# Reading a minibinder's interface through its substitutions

The target is a DUF1090 domain-containing protein from Enterobacterales.

Target sequence: MKKVLISLSVLVTSLTVMSAQAANDTTGCEAKKQEIQQELSMAREQGNKARIAGLEKALRENSEHCTDSGLLKARQEKVAEKQQKVQEREQSLREAQADGRHEKIEKQQRKLDDARDELNRAKAMLAK

Starting binder: SIEDILEKYGLGVLMAEFDKDGFAAAVRETLENEGDPEIVEDEEDLDDLVRQAEDLYDEYFAA

Predicted starting complex, target first:
Amino acid sequence: MKKVLISLSVLVTSLTVMSAQAANDTTGCEAKKQEIQQELSMAREQGNKARIAGLEKALRENSEHCTDSGLLKARQEKVAEKQQKVQEREQSLREAQADGRHEKIEKQQRKLDDARDELNRAKAMLAK
Amino acid sequence: SIEDILEKYGLGVLMAEFDKDGFAAAVRETLENEGDPEIVEDEEDLDDLVRQAEDLYDEYFAA
């Protein structure tokens, strides 16, 4: 008795598409410019006039004033600011816990979670 | 998100018109006077939203 297992060789040409969409291998001011331009294109498609105006100003300021060293320094200062805010929220949560009011505890826990998320985003900006 | 709040209250255009301090003051005044009570329950919430608006401004315009 022959078992004909036609091994279904699905020709999985797994095209691992390497992410060839590093639109540029860019960071700093050039990467920020490209992000602003992309957001501006989307805002124009949506007809969002307020967003268009803000993004056009941001593009102008980037072109006229941005330096990679200045941008990195500003982002590092933002990280330090957010680290301090997390410490302040940790203290506020401890105070709410000592007070024992559940509504205050829950609110201060949300504030701490938000501060931690802000810190994580600020850290992520260092690589951009 | 702060972007959604700025859009809801039509405040995004003020980033084009004002410097950082002027933008933050306008955001504060608008949210104080017109803010949804579910979003702005107290002064701490207001302070946090204004700080987030300042951060967004810096994200766009800091050099």
């Amino acid at each position: 008795m022959k078992k004909v297992l036609i091994s279904l060789s699905v020709l999985v040409t797994s095209l691992t598409v390497m992410s060839a969409q590093a639109a540029n291998d860019t960071t700093g001011c050039e990467a920020k410019k490209q992000e602003i331009q992309q957001e501006l294109s989307m805002a124009r498609e949506q007809g969002n006039k307020a967003r268009i105006a803000g993004l056009e100003k941001a593009l102008r300021e980037n072109s006229e004033h941005c330096t990679d060293s200045g941008l990195l320094k500003a982002r590092q200062e933002k990280v330090a600011e957010k680290q301090q805010k997390v410490q302040e929220r940790e203290q506020s949560l401890r105070e709410a816990q000592a007070d024992g009011r559940h509504e205050k505890i829950e609110k201060q826990q949300r504030k701490l979670d938000d501060a931690r998320d802000e810190l994580n985003r600020a850290k992520a900006m260092l690589a951009k | 998100s702060i972007e959604d709040i700025l859009e809801k209250y039509g405040l995004g255009v003020l980033m084009a018109e004002f410097d950082k301090d002027g933008f933050a003051a306008a955001v504060r005044e608008t949210l104080e006077n017109e803010g949804d009570p579910e979003i702005v329950e107290d002064e701490e919430d207001l302070d946090d939203l204004v700080r987030q608006a300042e951060d967004l401004y810096d994200e766009y315009f800091a050099a």

Every structure here is predicted, and every outcome comes from comparing computed interfaces rather than from measurement.

## Step 1

Q: What happens when the binder takes D48Q in helix 4 and A62E in its C-terminal tail?

A: The pair is predicted to be neutral, so the starting design remains the incumbent, the best so far. Gln48 trades salt bridges with target Arg89 and Lys111 for hydrogen bonds to Lys111 and Asp114. Glu62 keeps a backbone hydrogen bond to target Lys32 and now rests against Ala74, while binder Ala63 loses its backbone bond to target Leu71.

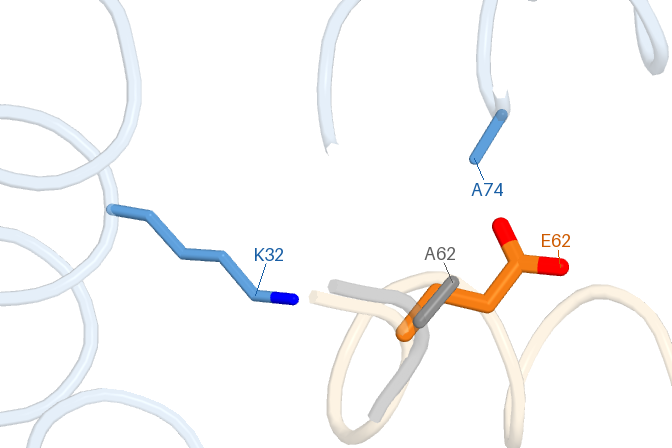
A62E beside target Lys32 and Ala74, with the old side chain gray, the new one orange and target residues blue. In every panel, a dashed line is a polar contact in that particular model; the discussion ignores those that don't recur across predictions.

## Step 2

Q: How does E41F, in the loop before helix 4, fare alongside A62I?

A: The prediction comes out about level, and neither is kept. Phe41 gives up the salt bridge to target Lys107 and finds no lasting partner. Ile62 retains the backbone bond to target Lys32 and adds packing against Ala74. These effects may cancel, or each may be small.

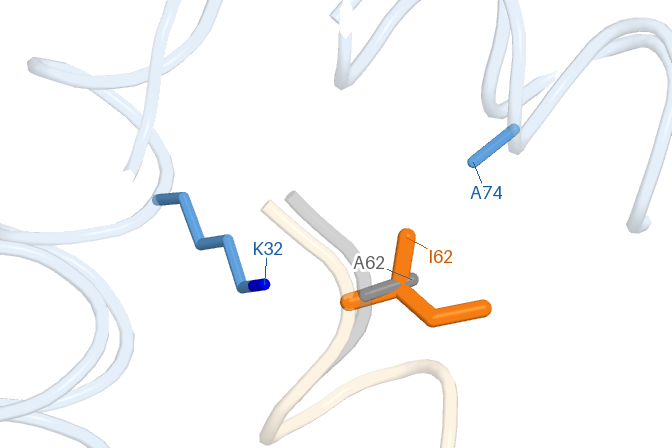
A62I with target Lys32 and Ala74.

## Step 3

Q: What does D48Q do by itself?

A: It comes out far behind in the prediction. Asp48 pairs with target Arg89 and Lys111, whereas uncharged Gln48 only grazes Lys111, Asp114 and Glu118. Nearby, binder Glu44 loses its hydrogen bond to target Gln108, and binder Asp45 its salt bridge to target Lys107. The charge at 48 probably steadies this whole acidic stretch, and A62E apparently offsets its removal in step 1.

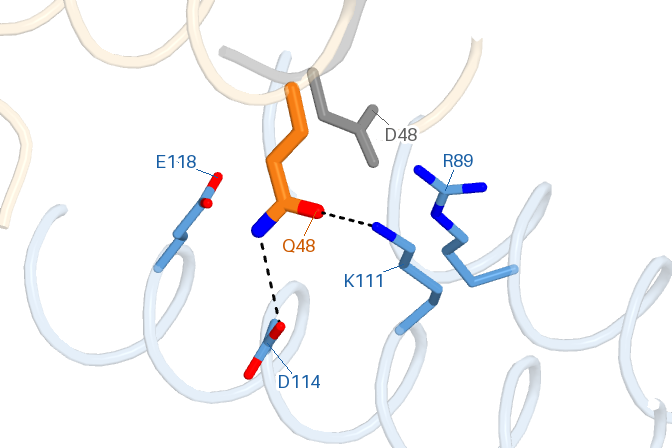
D48Q among target Arg89, Lys111, Asp114 and Glu118.

## Step 4

Q: What follows from D42G in the loop and E44N early in helix 4?

A: The modelled interface deteriorates sharply. Gly42 cannot keep the salt bridge to target Lys107, and binder Glu41 lets go of that lysine too. Shorter, neutral Asn44 merely brushes target Lys111, where glutamate also engaged Arg89 and Gln108. Removing acids from a basic patch is the likely cost, though their separate shares are unknown.

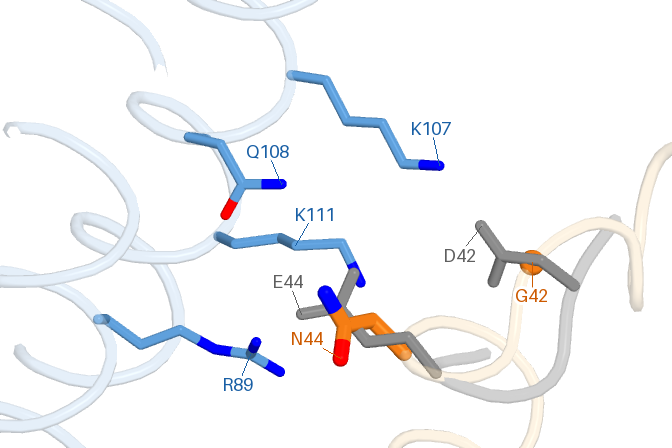
E44N and D42G facing target Arg89, Lys107, Gln108 and Lys111.

## Step 5

Q: And A62E on its own?

A: It is predicted to be beneficial and enters the incumbent. Glu62 preserves the backbone bond to target Lys32 and reaches Ala74, although binder Ala63 again loses its bond to target Leu71. A moderately longer side chain may fit this spot better than alanine's methyl group.

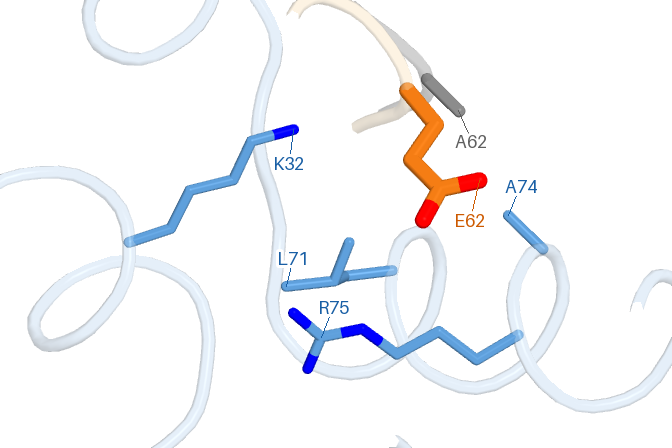
A62E near target Lys32, Leu71, Ala74 and Arg75.

## Step 6

Q: Where do F18L, in the loop after helix 2, and A63Q, at the C-terminus, leave the design?

A: It comes out ahead in the prediction, and both are carried forward. Leu18 makes the same backbone bond to target Lys57 as phenylalanine. Gln63 stays against target His65 and Cys66 and restores the backbone bond to Leu71. Binder Tyr60 gains contact with target Gly54, and binder Glu62 leaves target Ala74 for a salt bridge with Arg75. This step cannot apportion the credit.

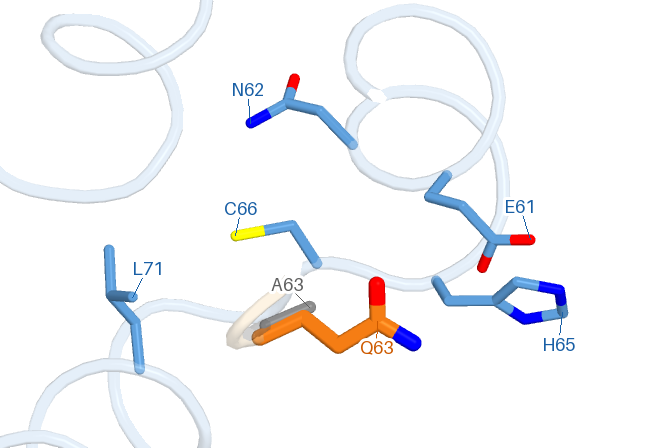
A63Q with target residues including His65, Cys66 and Leu71.

## Step 7

Q: What is the effect of D55P, within helix 4?

A: It is expected to hurt badly. Asp55 forms salt bridges with target Lys78 and Lys82, despite sitting near Glu118. With proline, the binder cannot be placed reliably at all. Proline removes the charge and lacks the backbone amide hydrogen a helix needs, so it plausibly distorts the main contact helix.

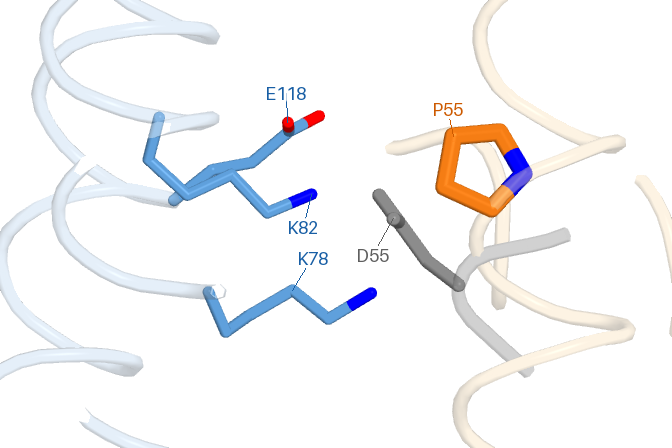
D55P with target Lys78, Lys82 and Glu118.

## Step 8

Q: How do M15E in helix 2 and E59W in helix 4 compare with the incumbent?

A: The pair is inferior by the score. Glu15 exchanges a backbone bond to target Lys57 for packing against Ala50 and Arg51. Trp59 drops a salt bridge with target Arg121, instead lying against Glu35 and making a backbone bond to Lys32. The binder moves: its Leu14 gains contacts, but its Ala16 and Leu18 lose target Ala53 and Lys57, respectively. The new packing seemingly does not repay those losses.

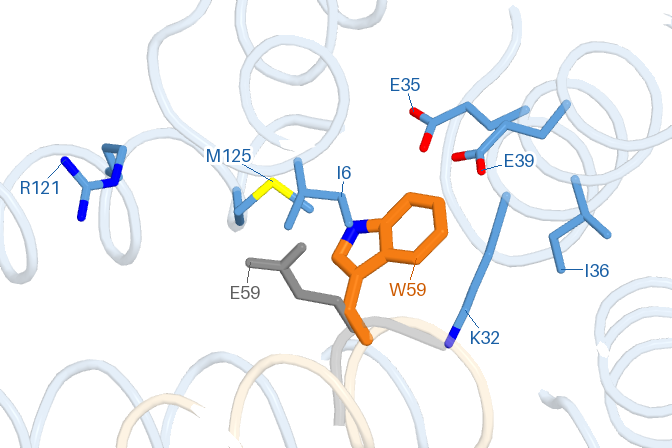
E59W with target residues including Lys32, Glu35 and Arg121.

## Step 9

Q: What if L18F restores phenylalanine while E62D shortens the tail's acid?

A: This variant falls behind in the prediction. Position 18 keeps its backbone bond to target Lys57. Asp62 still bonds to target Lys32 but touches Ala74 in place of Leu71 and Arg75, and binder Gln63 loses its backbone bond to target Leu71. The visible losses lie in the tail, though that does not establish the cause.

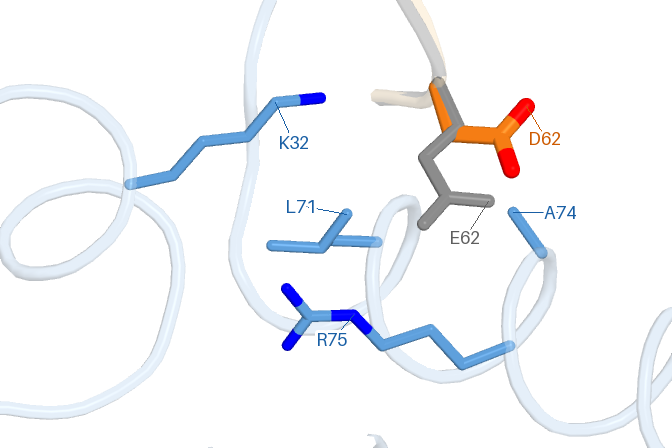
E62D beside target Lys32, Leu71, Ala74 and Arg75.

## Step 10

Q: What comes of combining M15F with D42S?

A: The combination is predicted to be deleterious. Phe15 retains the backbone bond to target Lys57, but Ser42 hardly reaches Lys107, aspartate's salt-bridge partner. As the binder shifts, its Glu41, Glu44 and Tyr60 lose contacts, while its Phe61 and Glu62 gain some. Lost charge at 42 would fit step 4, but the larger residue at 15 could also contribute.

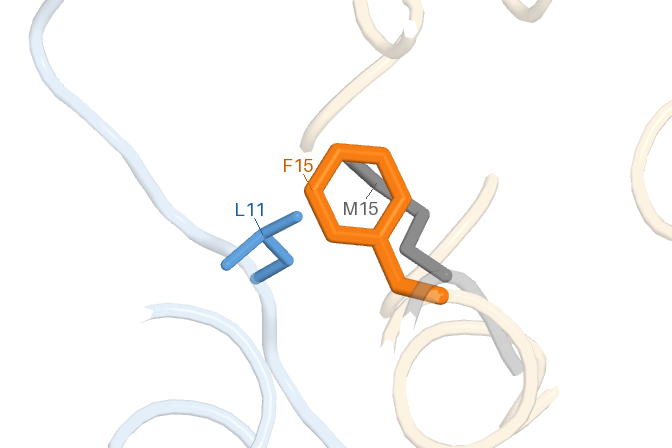
M15F with target Leu11, the old binder laid onto the new pose.

## Step 11

Q: How about L18F together with D42M?

A: The modelled interface deteriorates greatly. Phe18 keeps the backbone bond to target Lys57, and Met42 lies against Lys107 without being able to pair with its charge. Binder Glu41 loses its bridge to that lysine, while binder Glu44 and Glu62 lose packing against target Arg89 and Leu71, respectively. Every replacement of Asp42 so far coincides with Glu41 disengaging, which suggests that these loop acids work together.

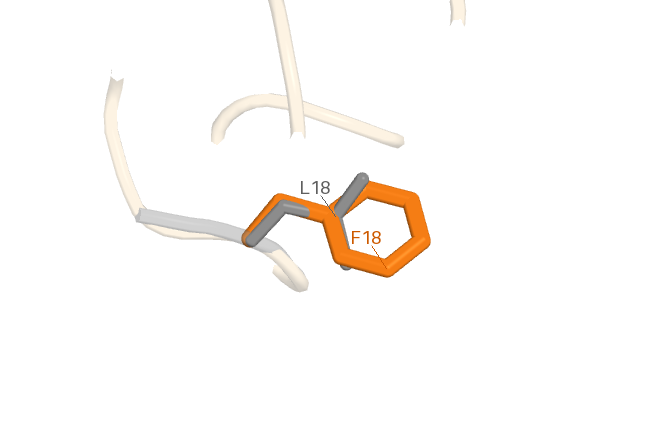
L18F, with no target residue close enough to be drawn.

## Step 12

Q: What do the aromatic substitutions V13Y, in helix 2, and E62W bring?

A: They land far behind in the prediction. Tyr13, like valine, only skims target Ala50. Trp62 covers target Gly70, Leu71 and Ala74 but forfeits the Lys32 bond and Arg75 salt bridge. The binder repositions, and its Tyr60 trades target Lys32 and Gly54 for Glu39. Tryptophan may be too bulky here, although V13Y cannot be cleared.

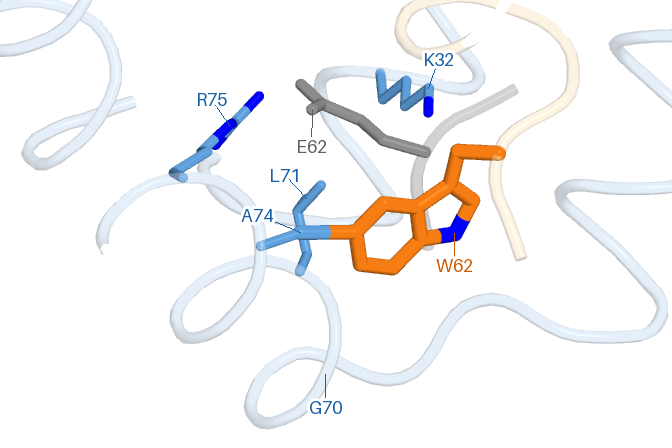
E62W among target Lys32, Gly70, Leu71, Ala74 and Arg75.

## Step 13

Q: What does E62D do alone?

A: It is predicted to be neutral, and Glu62 stays. Asp62 again swaps target Leu71 and Arg75 for Ala74, while binder Gln63 moves its backbone bond from target Leu71 to Thr67. The Arg75 bridge therefore looks dispensable. This also points to L18F as the liability in step 9, for reasons that its unchanged target contact does not explain.

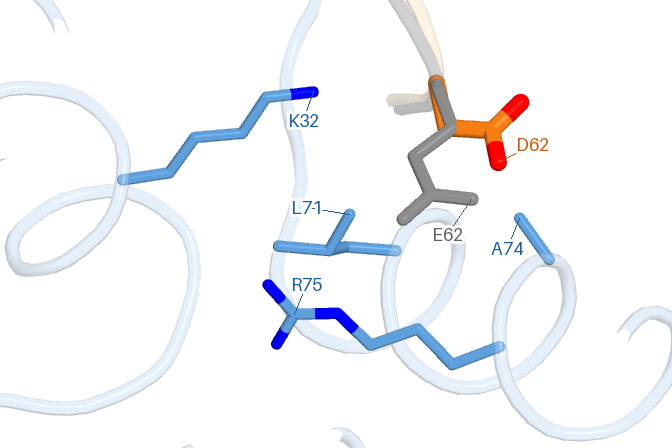
E62D with target Lys32, Leu71, Ala74 and Arg75.

## Step 14

Q: How does the design respond to E62M plus Q63A?

A: It roughly ties by the score, and the incumbent stands. Met62 keeps the backbone bond to target Lys32 and, without a salt bridge, nestles against Leu71, Ala74 and Arg75. Ala63 still touches target His65 and Cys66 but loses the Leu71 bond. Packing by a flexible side chain can apparently stand in for charge at 62.

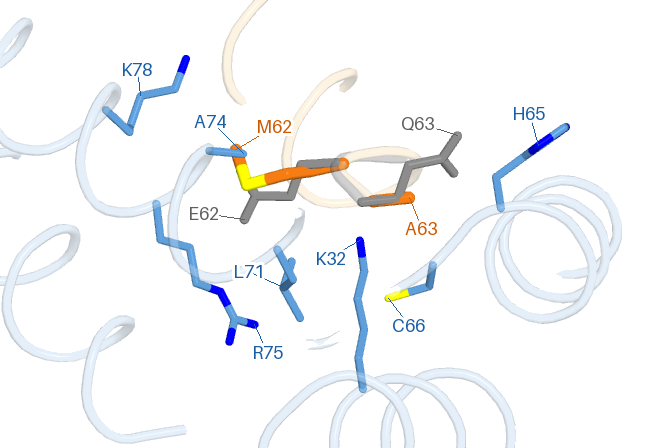
Q63A and E62M with target residues including Lys32, His65, Cys66, Leu71 and Arg75.

## Step 15

Q: What results from G12L in helix 2 and the charge reversal R51E in helix 4?

A: The modelled interface improves, and both join the incumbent. Leu12 settles against target Ala50, which glycine scarcely reached. Binder Arg51 paired with target Glu118 but sat near positive Lys82, Lys85 and Arg89. Glu51 instead forms salt bridges with those lysines, at the price of lying near target Glu81 and Glu118.

Elsewhere, binder Glu3 and Glu62 gain salt bridges to target Arg51 and Lys32, respectively, and binder Glu7 hydrogen-bonds to target Asn48. Binder Gln63 loses its bond to target Leu71. Charge matching and added packing are both plausible causes, since neither substitution is isolated.

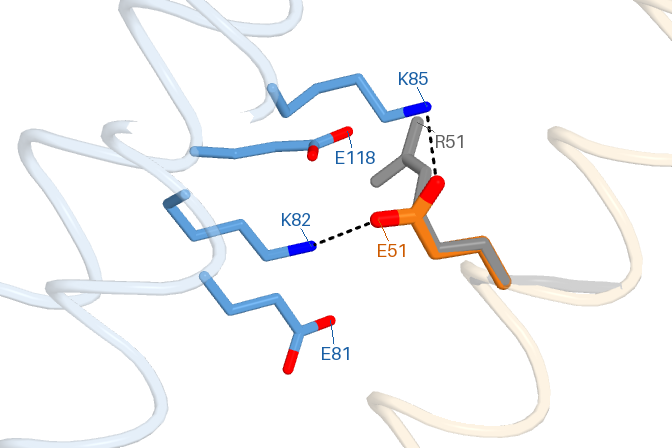
R51E among target Glu81, Lys82, Lys85 and Glu118.

## Step 16

Q: What about E44H and F61R, at opposite ends of helix 4?

A: They are predicted to be strongly deleterious. In the incumbent, Glu44 engages target Arg89, Gln108 and Lys111, while Phe61 leans on target Lys57 and Ala58. The variant has no trustworthy placement from which to read new contacts. Histidine removes an acid from a basic patch, and arginine would bring positive charge near a lysine, so either could be responsible.

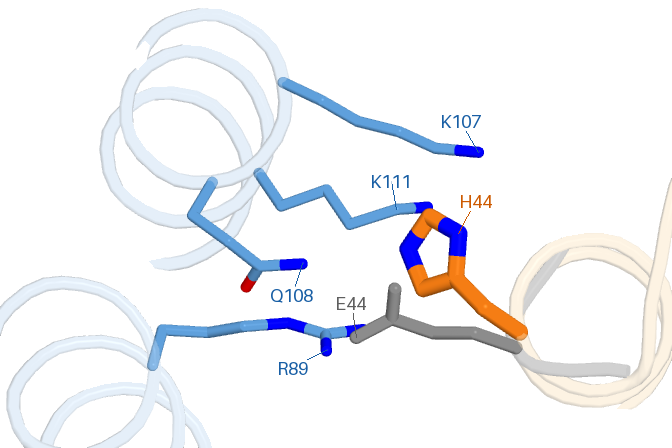
E44H with target Arg89, Lys107, Gln108 and Lys111, the variant laid onto the earlier design's pose.

## Step 17

Q: How do M15I and E59D fare together?

A: They are expected to make little difference and are not adopted. Asp59 keeps the backbone bond to target Lys32. Ile15 only brushes target Gly54 and Lys57, but binder Ala16 takes over the backbone bond to that lysine, which may explain the tolerance.

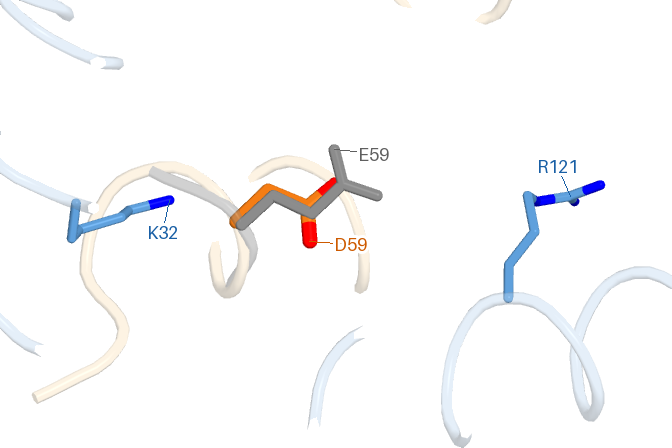
E59D with target Lys32 and Arg121.

## What the target asks of a binder

The overall best is the design from step 15, carrying G12L, F18L, R51E, A62E and A63Q. It comes out far ahead of the start in the prediction, with a confidently modelled interface.

Final binder: SIEDILEKYGLLVLMAELDKDGFAAAVRETLENEGDPEIVEDEEDLDDLVEQAEDLYDEYFEQ

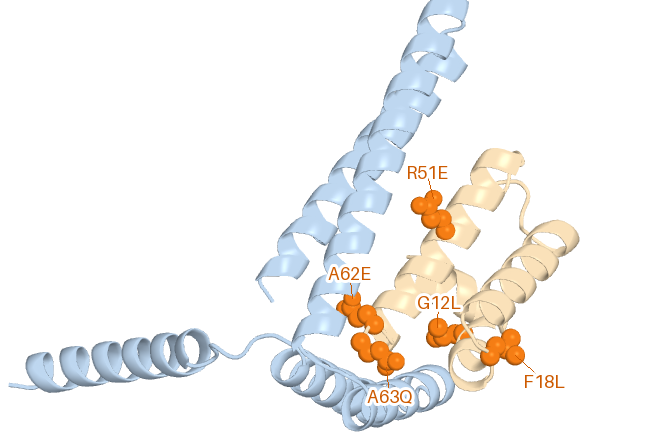
The final complex, with the target pale blue, the binder pale orange and side chains that differ from the start as orange spheres.

Above all, the predictions favor an acidic binder face along the target's lysines and arginines. Binder Glu41, Asp42, Glu44, Asp45 and Asp48 meet the patch formed by target Arg89, Lys107 and Lys111. Binder Glu51, Asp55 and Asp58 continue the stripe along target Lys78, Lys82 and Lys85. The evidence for charge is cleanest at 48, where glutamine alone is very costly.

They also favor nonpolar packing on the target helix from Ala50 to Ala58, supplied by binder Leu12, Ala16 and the aromatic Tyr60 and Phe61. Leucine appears preferable to phenylalanine at binder position 18. At 62, glutamate is favored over alanine, while aspartate, or methionine alongside Q63A, does about as well as glutamate.

The predictions argue against stripping acids from binder positions 42, 44 and 48, and against proline within helix 4. Tryptophan at 59 or 62 and arginine at 61 also merit caution, though each appears only alongside another substitution.